User: The target is a homing endonuclease LAGLIDADG domain-containing protein from the Parcubacteria group.

Target sequence: MGSRPNKLNLAYIAGFLDGDGSLMLQVKRRSDIKKGWRLMATICFYQDSHHDKPLYWIRKQLDIGYISKRNDNITELRINGFEQIGQILEELLPFLRFKKRQARKMIKCLNFLLVKGKNLGKQDCEKIIDYLQSVQNLNYRSHHKRTRKDLLKIFGLTP

Starting nanobody: QVQLVESGGGSVQAGGSLRLSCAASGKILLVNILGWFRQAPGKEREGVAALERVDGDTYYADSVKGRFTVSLDNAKNTVYLQMNSLKPEDTALYYCAALLWSDRVTIDPSKYDYWGQGTQVTVSA

Co-folded model of the target and the binder:
Amino acid sequence: MGSRPNKLNLAYIAGFLDGDGSLMLQVKRRSDIKKGWRLMATICFYQDSHHDKPLYWIRKQLDIGYISKRNDNITELRINGFEQIGQILEELLPFLRFKKRQARKMIKCLNFLLVKGKNLGKQDCEKIIDYLQSVQNLNYRSHHKRTRKDLLKIFGLTP
Amino acid sequence: QVQLVESGGGSVQAGGSLRLSCAASGKILLVNILGWFRQAPGKEREGVAALERVDGDTYYADSVKGRFTVSLDNAKNTVYLQMNSLKPEDTALYYCAALLWSDRVTIDPSKYDYWGQGTQVTVSA
């Protein structure tokens, strides 16, 4: 882990995340692995491509992320990884306002996942589904919203 | 994967105050709960106070409620125990401990995964 950004820079980044970013916890079907699914946690920052310099500064401050330009003139800074996102959100948490509850839920989910690792039983998967729904329901912009029935099916927990 | 180092112990007269610190390092994101424990000579280790890192929920032993306060500085990965109105019966070796994951805040020592070396607190009459 490189040097931490100072408090002023963290407060700025948190404000940007509150206004023009998103926190996502998603499940993807994966036929190429035994369990059939994979979780992905994402922090994403968005900006008009004509004014996207702040995203490069944020990436430098956090020392992580991939910047890409979409065909609708939006530039994204996307950050993935359970441990990396958990650390970033813990640093931003004191400064978040609109996404604070969502960030708390995401941090707790990431802590659970990192502690449990590959040893996930049925009750663990049900708890993950609870986290997915919580983060999904608190999302400022809803993406890929799934019902609990659909999530149970993806995790292989249907009766 | 988590190291805990306590400091701030010492001797104080009854009615006095001390602040203990516990610096946590290593895989801190794995740690859900940080707790303080104590052990007096000839007695079992007992829970004192605990704090959940994300929501800030706390739990205190009845014997210390209103006198002790646990708090966390996330930026420094340091948990504190502010001990006020100290009594001779608070004399003990105080330990910091980490619990990787739990549904609730607990001061049950059998649940905790990592332990510090301890810091001595002595309260004289």
């Amino acid at each position: 882990m490189g040097s931490r950004p100072n408090k002023l820079n963290l407060a700025y980044i948190a404000g940007f995340l509150d206004g023009d970013g998103s926190l996502m916890l998603q499940v993807k079907r994966r036929s190429d692995i035994k369990k059939g699914w994979r979780l992905m946690a994402t922090i994403c920052f968005y900006q008009d491509s004509h004014h996207d310099k702040p995203l490069y500064w944020i990436r430098k401050q956090l020392d992580i992320g991939y910047i890409s330009k979409r065909n609708d003139n939006i530039t994204e800074l996307r950050i993935n990884g359970f441990e990396q996102i958990g650390q970033i959100l813990e640093e931003l948490l004191p400064f978040l306002r609109f996404k604070k509850r969502q960030a708390r839920k995401m941090i707790k989910c990431l802590n659970f996942l990192l502690v449990k690792g590959k040893n996930l039983g049925k009750q663990d998967c049900e708890k993950i589904i609870d986290y997915l729904q919580s983060v999904q329901n608190l999302n400022y912009r809803s993406h890929h919203k799934r019902t609990r029935k659909d999530l149970l099916k993806i995790f292989g927990l249907t009766p | 994967q988590v190291q805990l180092v306590e400091s701030g112990g010492g001797s104080v007269q009854a009615g006095g105050s001390l602040r203990l610190s516990c610096a946590a390092s290593g895989k801190i994101l794995l740690v859900n709960i940080l707790g303080w424990f104590r052990q007096a000579p000839g007695k079992e280790r007992e829970g004192v106070a605990a704090l959940e890192r994300v929501d800030g929920d706390t739990y205190y032993a009845d014997s210390v409620k209103g006198r002790f306060t646990v708090s966390l500085d996330n930026a420094k990965n340091t948990v504190y125990l502010q001990m006020n109105s100290l009594k001779p019966e608070d004399t003990a070796l105080y330990y910091c401990a980490a619990l990787l994951w739990s549904d609730r805040v607990t001061i049950d020592p059998s649940k905790y995964d990592y332990w510090g070396q301890g810091t001595q607190v002595t309260v004289s009459a």

All structures and binding outcomes discussed here are computed predictions, not measurements.

The first mutant carries p.Leu29Tyr and p.Arg53Lys. In the binder's CDR1, Leu29 rests against target Glu83, Gly86, Glu90 and Leu114, with a backbone hydrogen bond to Asn111. In CDR2, Arg53 forms a salt bridge with target Glu90. Which way does affinity shift?

Model: Neither way; predicted affinity is about unchanged, and the starting design remains the parent. Tyr29 hydrogen-bonds to target Glu83 and touches Gln87 and Leu114, perhaps offsetting the lost Asn111 bond. Lys53 keeps the positive charge and the salt bridge.

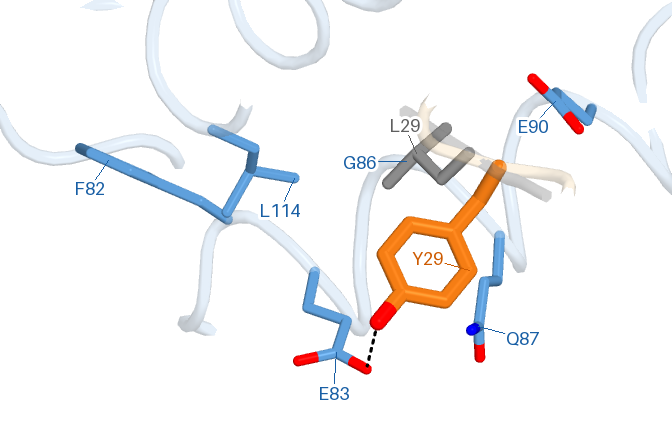
The p.Leu29Tyr site, with the old side chain gray, the new one orange, and target residues including Glu83, Gln87 and Leu114 blue. Throughout, dashed lines are the polar contacts of just the one model drawn; the description keeps to bonds found in a majority of the models.

User: Val54 in CDR2 nestles against target Arg104, Ile107 and Lys108. True or false: p.Val54Tyr with p.Leu29Lys costs binding.

Model: True, predicted binding falls sharply. No reliable pose emerges, so contacts cannot explain it. Tyrosine may crowd valine's site, but either mutation could be responsible.

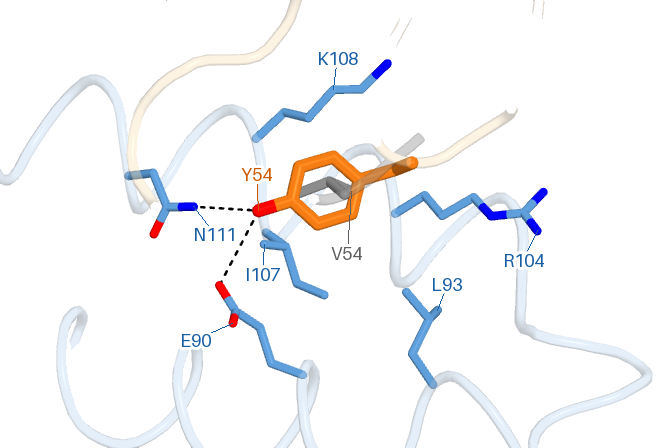
The p.Val54Tyr site beside target Arg104, Ile107 and Lys108.

User: Leu100 in CDR3 leans on target Val115. What's the verdict on p.Leu100Ile?

Model: Unfavorable: much weaker predicted binding, with no dependable placement of the binder. Both residues are hydrophobic, so isoleucine's branching next to the backbone may be what suits this loop poorly.

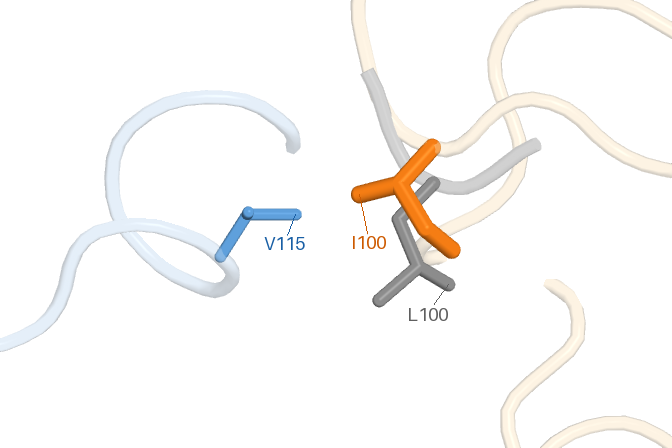
The p.Leu100Ile site beside target Val115.

User: Do p.Leu29Asn and p.Leu100Phe, replacing the leucines that touch target Leu114 and Val115, make the binder less effective?

Model: Yes, far less effective in the prediction, and the pose is uncertain. Lost hydrophobic packing at binder position 29 or excess bulk at 100 could each contribute.

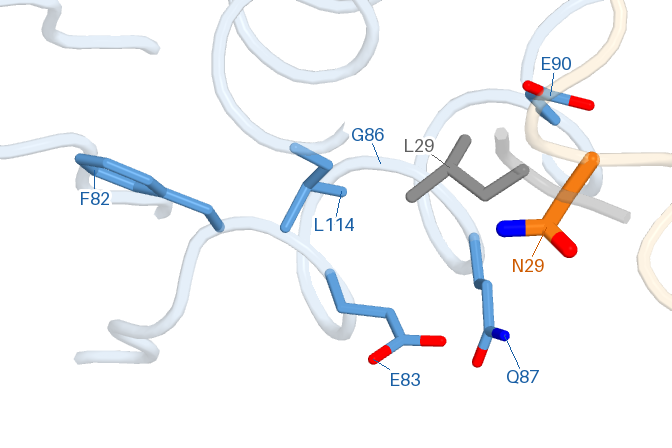
The p.Leu29Asn site near target Glu83, Gly86, Glu90 and Leu114.

User: In CDR2, Glu52 grazes target Lys108, while Arg53 pairs with target Glu90. Is p.Glu52Tyr with p.Arg53Tyr a downgrade?

Model: Yes, a large predicted downgrade, without a trustworthy pose. Two bulky, neutral rings replace charges that complement the target, which may explain it, though their effects are not separated.

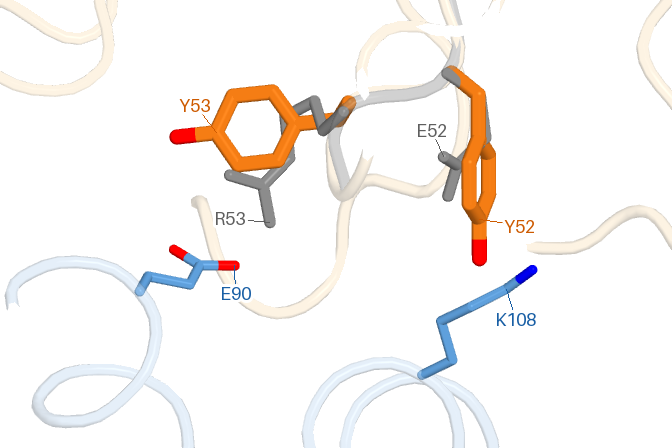
Mutations p.Glu52Tyr and p.Arg53Tyr laid onto the parent's pose, near target Glu90 and Lys108.

User: Predict how p.Leu100Lys, at the contact with target Val115, shifts affinity.

Model: Upward; predicted affinity rises, and this mutant becomes the parent. Lys100 still touches target Val115 and gains a backbone hydrogen bond to Asn111, while binder Leu30 loses its own. Lysine's flexible, unbranched stem probably preserves the packing while letting the backbone settle.

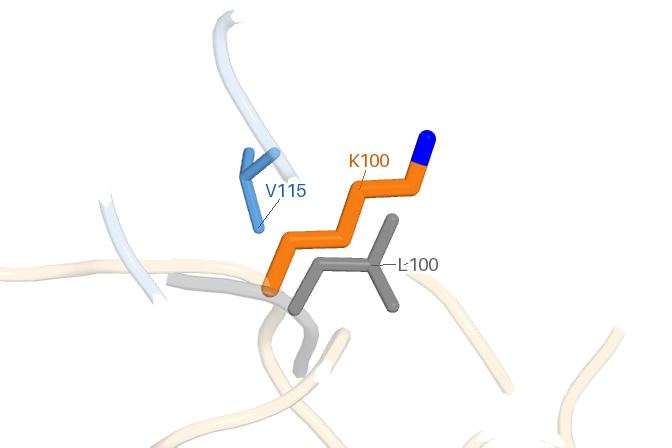
The p.Leu100Lys site beside target Val115.

User: Asp103 in CDR3 forms a salt bridge with target Lys127. True or false: p.Asp103Gly costs binding.

Model: True, modelled binding weakens. Gly103 makes no lasting target contact, suggesting that the charge pair matters; glycine may also loosen the loop.

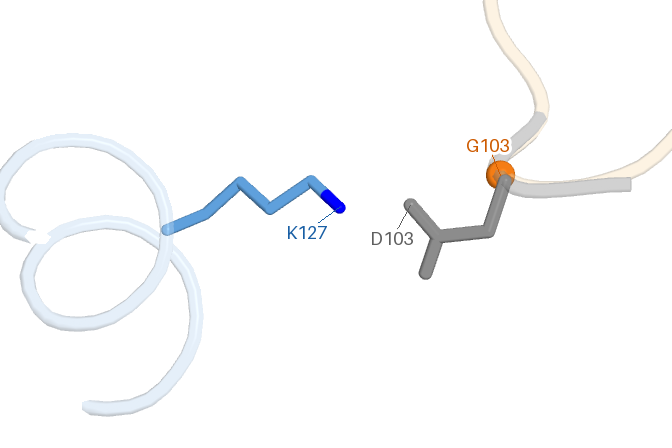
The p.Asp103Gly site beside target Lys127.

User: What's the verdict on p.Val54Ile, where valine meets target Arg104, Ile107 and Lys108?

Model: Indifferent: no real predicted change, so valine stays. Ile54 touches the same residues, and its extra carbon apparently fits without adding much.

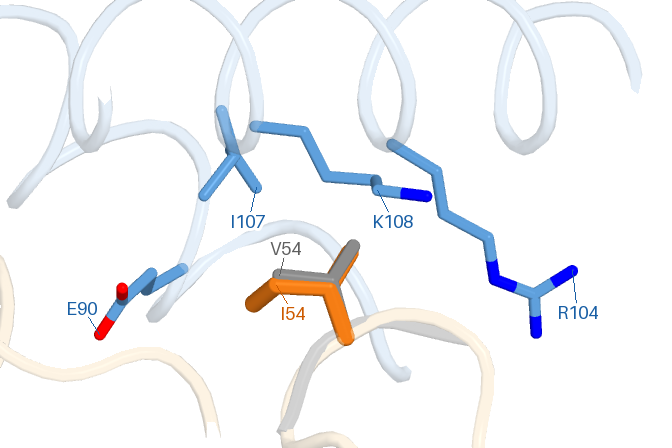
The p.Val54Ile site among target Arg104, Ile107 and Lys108.

User: Does p.Val54Asp, in that same niche, make the binder less effective?

Model: Yes, predicted binding is far weaker, and no convincing pose forms. Despite the positive charges nearby, the niche probably presents target Ile107 and the hydrocarbon stems of Arg104 and Lys108, a costly place to bury a carboxylate.

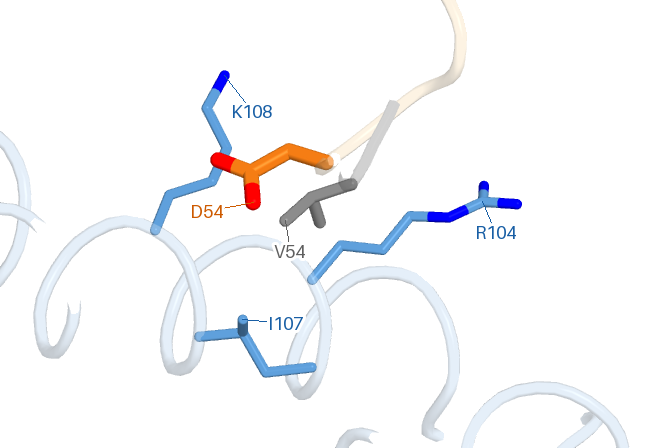
Mutation p.Val54Asp laid onto the parent's pose, among target Arg104, Ile107 and Lys108.

User: In CDR1, Leu29 lies across target Glu83, Gly86, Glu90 and Leu114, and Leu30 touches target Leu114 and Val115. Is p.Leu29Ile with p.Leu30Tyr a downgrade?

Model: No, a predicted upgrade, and the new parent. Ile29 fits against target Gly86, Asn111 and Leu114, keeping the backbone bond to Asn111. Tyr30 spans target Glu83 and Leu114, and binder Lys27 adds packing to its salt bridge with Glu83. The loop seems better seated, though neither mutation can take sole credit.

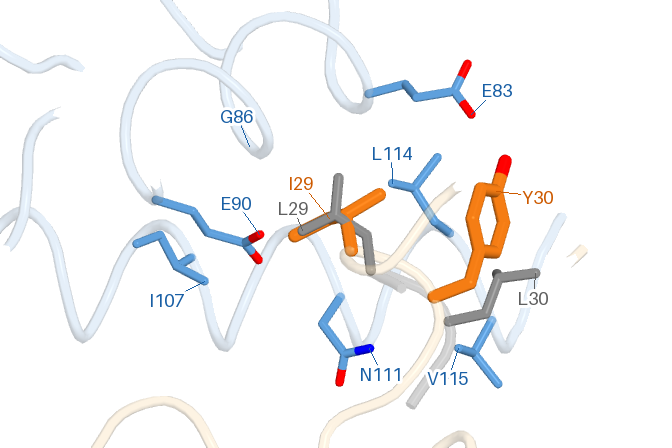
Mutations p.Leu29Ile and p.Leu30Tyr near target Glu83, Gly86, Asn111 and Leu114.

User: Which way does affinity move with p.Tyr30Glu, which removes that ring from target Glu83 and Leu114?

Model: Downward; predicted affinity drops steeply. Glu30 puts a negative charge close to target Glu83, so repulsion likely compounds the lost packing.

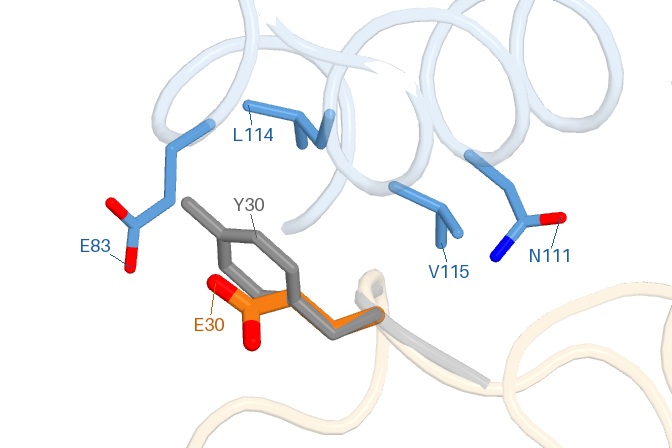
The p.Tyr30Glu site near target Glu83 and Leu114.

User: Trp101 in CDR3 covers target Phe112, Val115 and Lys127. True or false: p.Trp101Pro with the reversion p.Tyr30Leu costs binding.

Model: True, the predicted loss is large, with no reliable pose. Earlier parents tolerate Leu30, so suspicion falls on proline constraining the CDR3 backbone, but this pair does not isolate it.

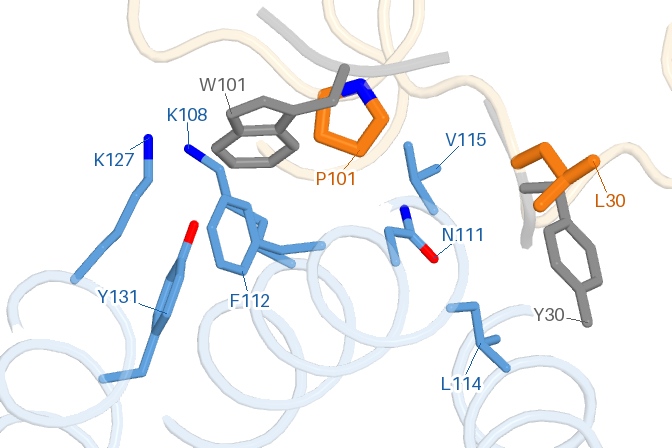
Mutations p.Trp101Pro and p.Tyr30Leu near target Phe112, Leu114, Val115 and Lys127.

User: Ile29 has its backbone bond to target Asn111, which Asn32 in CDR1 only brushes. What's the verdict on p.Ile29Arg with p.Asn32Ile?

Model: Unfavorable: weaker predicted binding. Arg29 gains a salt bridge with target Glu90 but leaves Asn111 and Leu114, and binder Lys27 and Tyr30 lose their hold on target Glu83. Ile32 stays peripheral. The new charge pair probably cannot repay the disruption across CDR1.

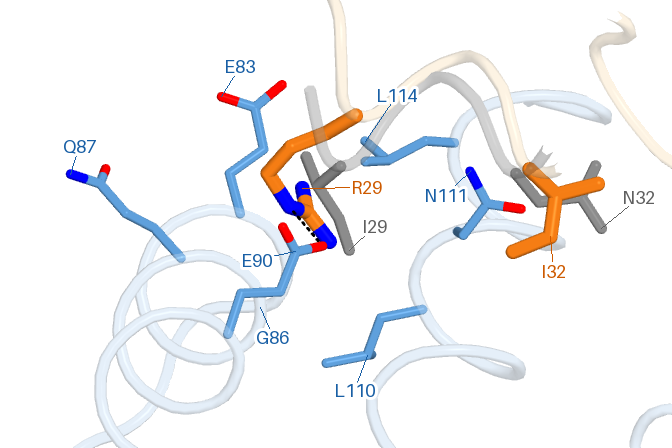
Mutations p.Ile29Arg and p.Asn32Ile near target Glu83, Glu90 and Asn111.

User: Ile28 in CDR1 scarcely reaches target Glu90. Does p.Ile28Lys make the binder less effective?

Model: No, it is predicted to be about equally effective, and the parent stays. Lys28 rests on target Glu90 without a salt bridge, and binder Ile29 picks up target Ile107. These added contacts apparently count for little.

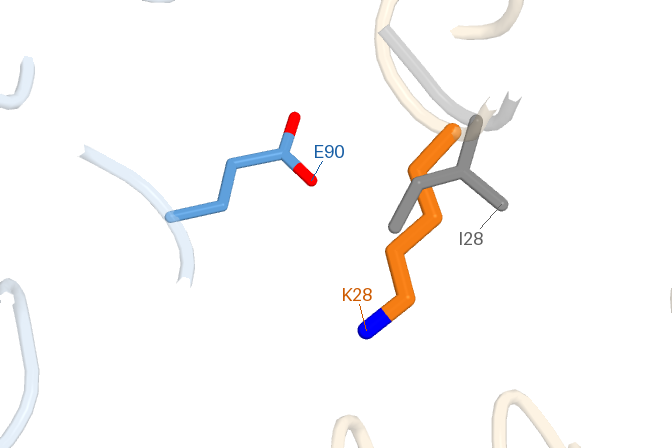
The p.Ile28Lys site beside target Glu90.

User: Ile29 sits against target Gly86, Asn111 and Leu114, and Trp101 against target Phe112, Val115 and Lys127. Is p.Ile29His with p.Trp101Ser a downgrade?

Model: Yes, a severe predicted downgrade. The pose is too uncertain to interpret. Losing hydrophobic packing in two loops at once may be the cause, but the blame cannot be divided.

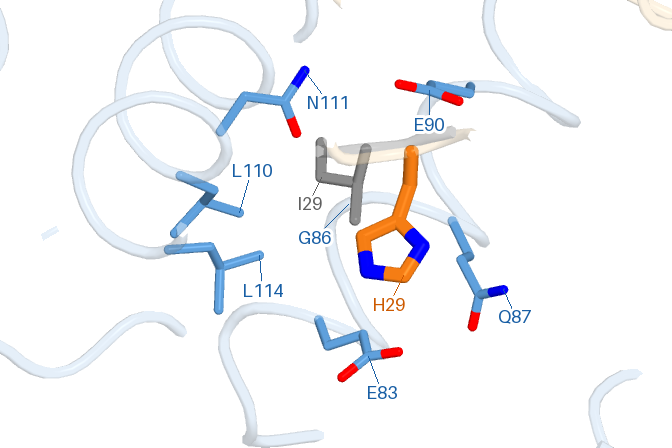
The p.Ile29His site near target Gly86, Asn111 and Leu114.

User: Predict the affinity shift for p.Ile29Leu with p.Asn32Gly, both at positions bordering target Asn111.

Model: Neither direction; predicted affinity holds, and the parent is kept. Leu29 retains the backbone bond but shifts its packing toward target Glu83, Gln87 and Glu90, while binder Lys27 loses its packing on Glu83. Gly32 hardly makes contact. This looks like an even trade.

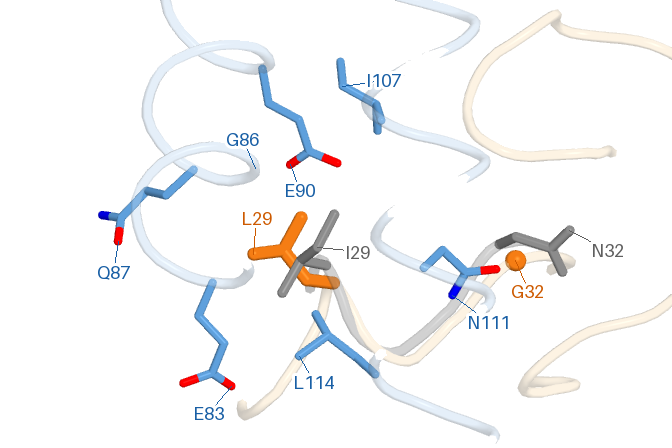
Mutations p.Ile29Leu and p.Asn32Gly near target Glu83, Gly86, Glu90 and Asn111.

User: Tyr30 lies on target Glu83 and Leu114, and Asp103 pairs with target Lys127. True or false: p.Tyr30Arg with p.Asp103Asn costs binding.

Model: True, computed binding declines. Arg30 forms a salt bridge with target Glu83, touches Leu114 and hydrogen-bonds to its backbone, while Asn103 keeps only a hydrogen bond to target Lys127. Losing that charge pair may outweigh the gains, consistent with p.Asp103Gly, though arginine could also contribute.

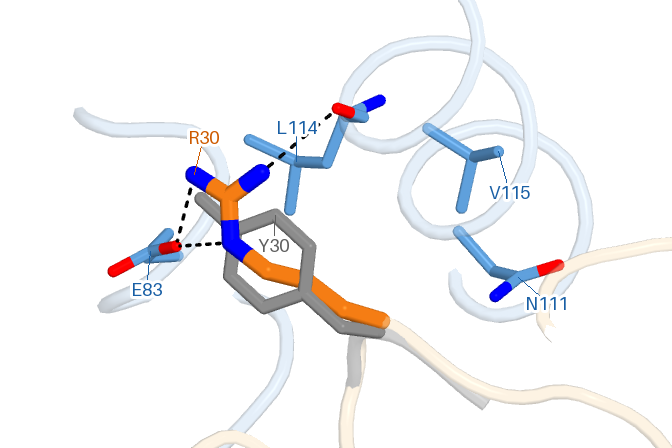
The p.Tyr30Arg site near target Glu83 and Leu114.

User: Asn32 skims target Asn111, and Trp101 contacts target Phe112, Val115 and Lys127. What's the verdict on p.Asn32Leu with p.Trp101Thr?

Model: Favorable: stronger predicted binding, making this the parent. Thr101 hydrogen-bonds to target Asn111 and still touches Val115, while Leu32 only grazes target Lys108 and Asn111. Binder Glu52 gains a salt bridge with Lys108. The new polar contacts may more than replace the large ring, although neither mutation is tested alone.

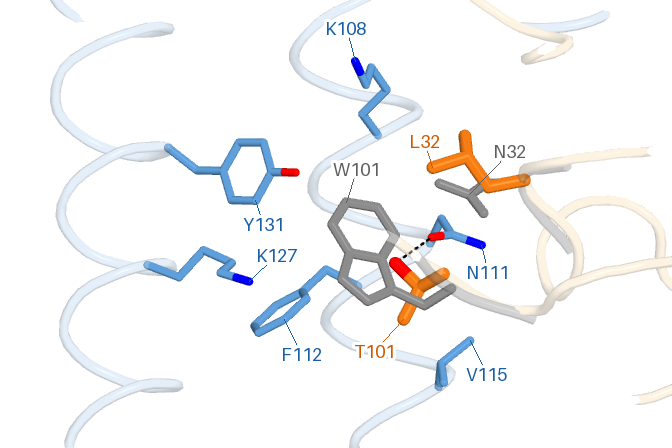
Mutations p.Trp101Thr and p.Asn32Leu near target Lys108, Asn111, Phe112 and Val115.

User: Which design is best overall, and what does this target want?

Model: That latest parent is best, with far stronger predicted binding than the start and a confidently modelled interface. It carries p.Leu29Ile, p.Leu30Tyr, p.Asn32Leu, p.Leu100Lys and p.Trp101Thr.

Final sequence: QVQLVESGGGSVQAGGSLRLSCAASGKIIYVLILGWFRQAPGKEREGVAALERVDGDTYYADSVKGRFTVSLDNAKNTVYLQMNSLKPEDTALYYCAALKTSDRVTIDPSKYDYWGQGTQVTVSA

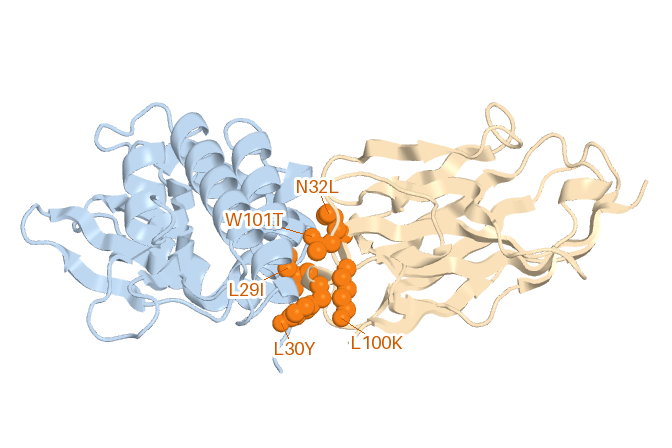
The final complex, with the target pale blue, the binder pale orange, and side chains that differ from the start as orange spheres.

The predictions favor compact packing on the target's helices, supported by complementary charges. Binder position 29 suits isoleucine or leucine over target Gly86, position 30 suits tyrosine against target Glu83 and Leu114, and position 54 suits valine or isoleucine beside target Ile107. Binder Lys100 and Thr101 cover target Val115 and, together with the backbone of Ile29, hydrogen-bond to target Asn111.

The favored charge pairs join binder Lys27 to target Glu83, binder Arg53 to target Glu90, binder Glu52 and Asp55 to target Lys108, and binder Asp103 to target Lys127.

In the binder, the predictions disfavor acidic residues at 30 or 54, isoleucine at 100, and removing the charge at 103. Evidence from paired mutations alone also cautions against lysine, arginine, asparagine or histidine at 29, aromatic rings at 52 to 54 or 100, and proline or serine at 101.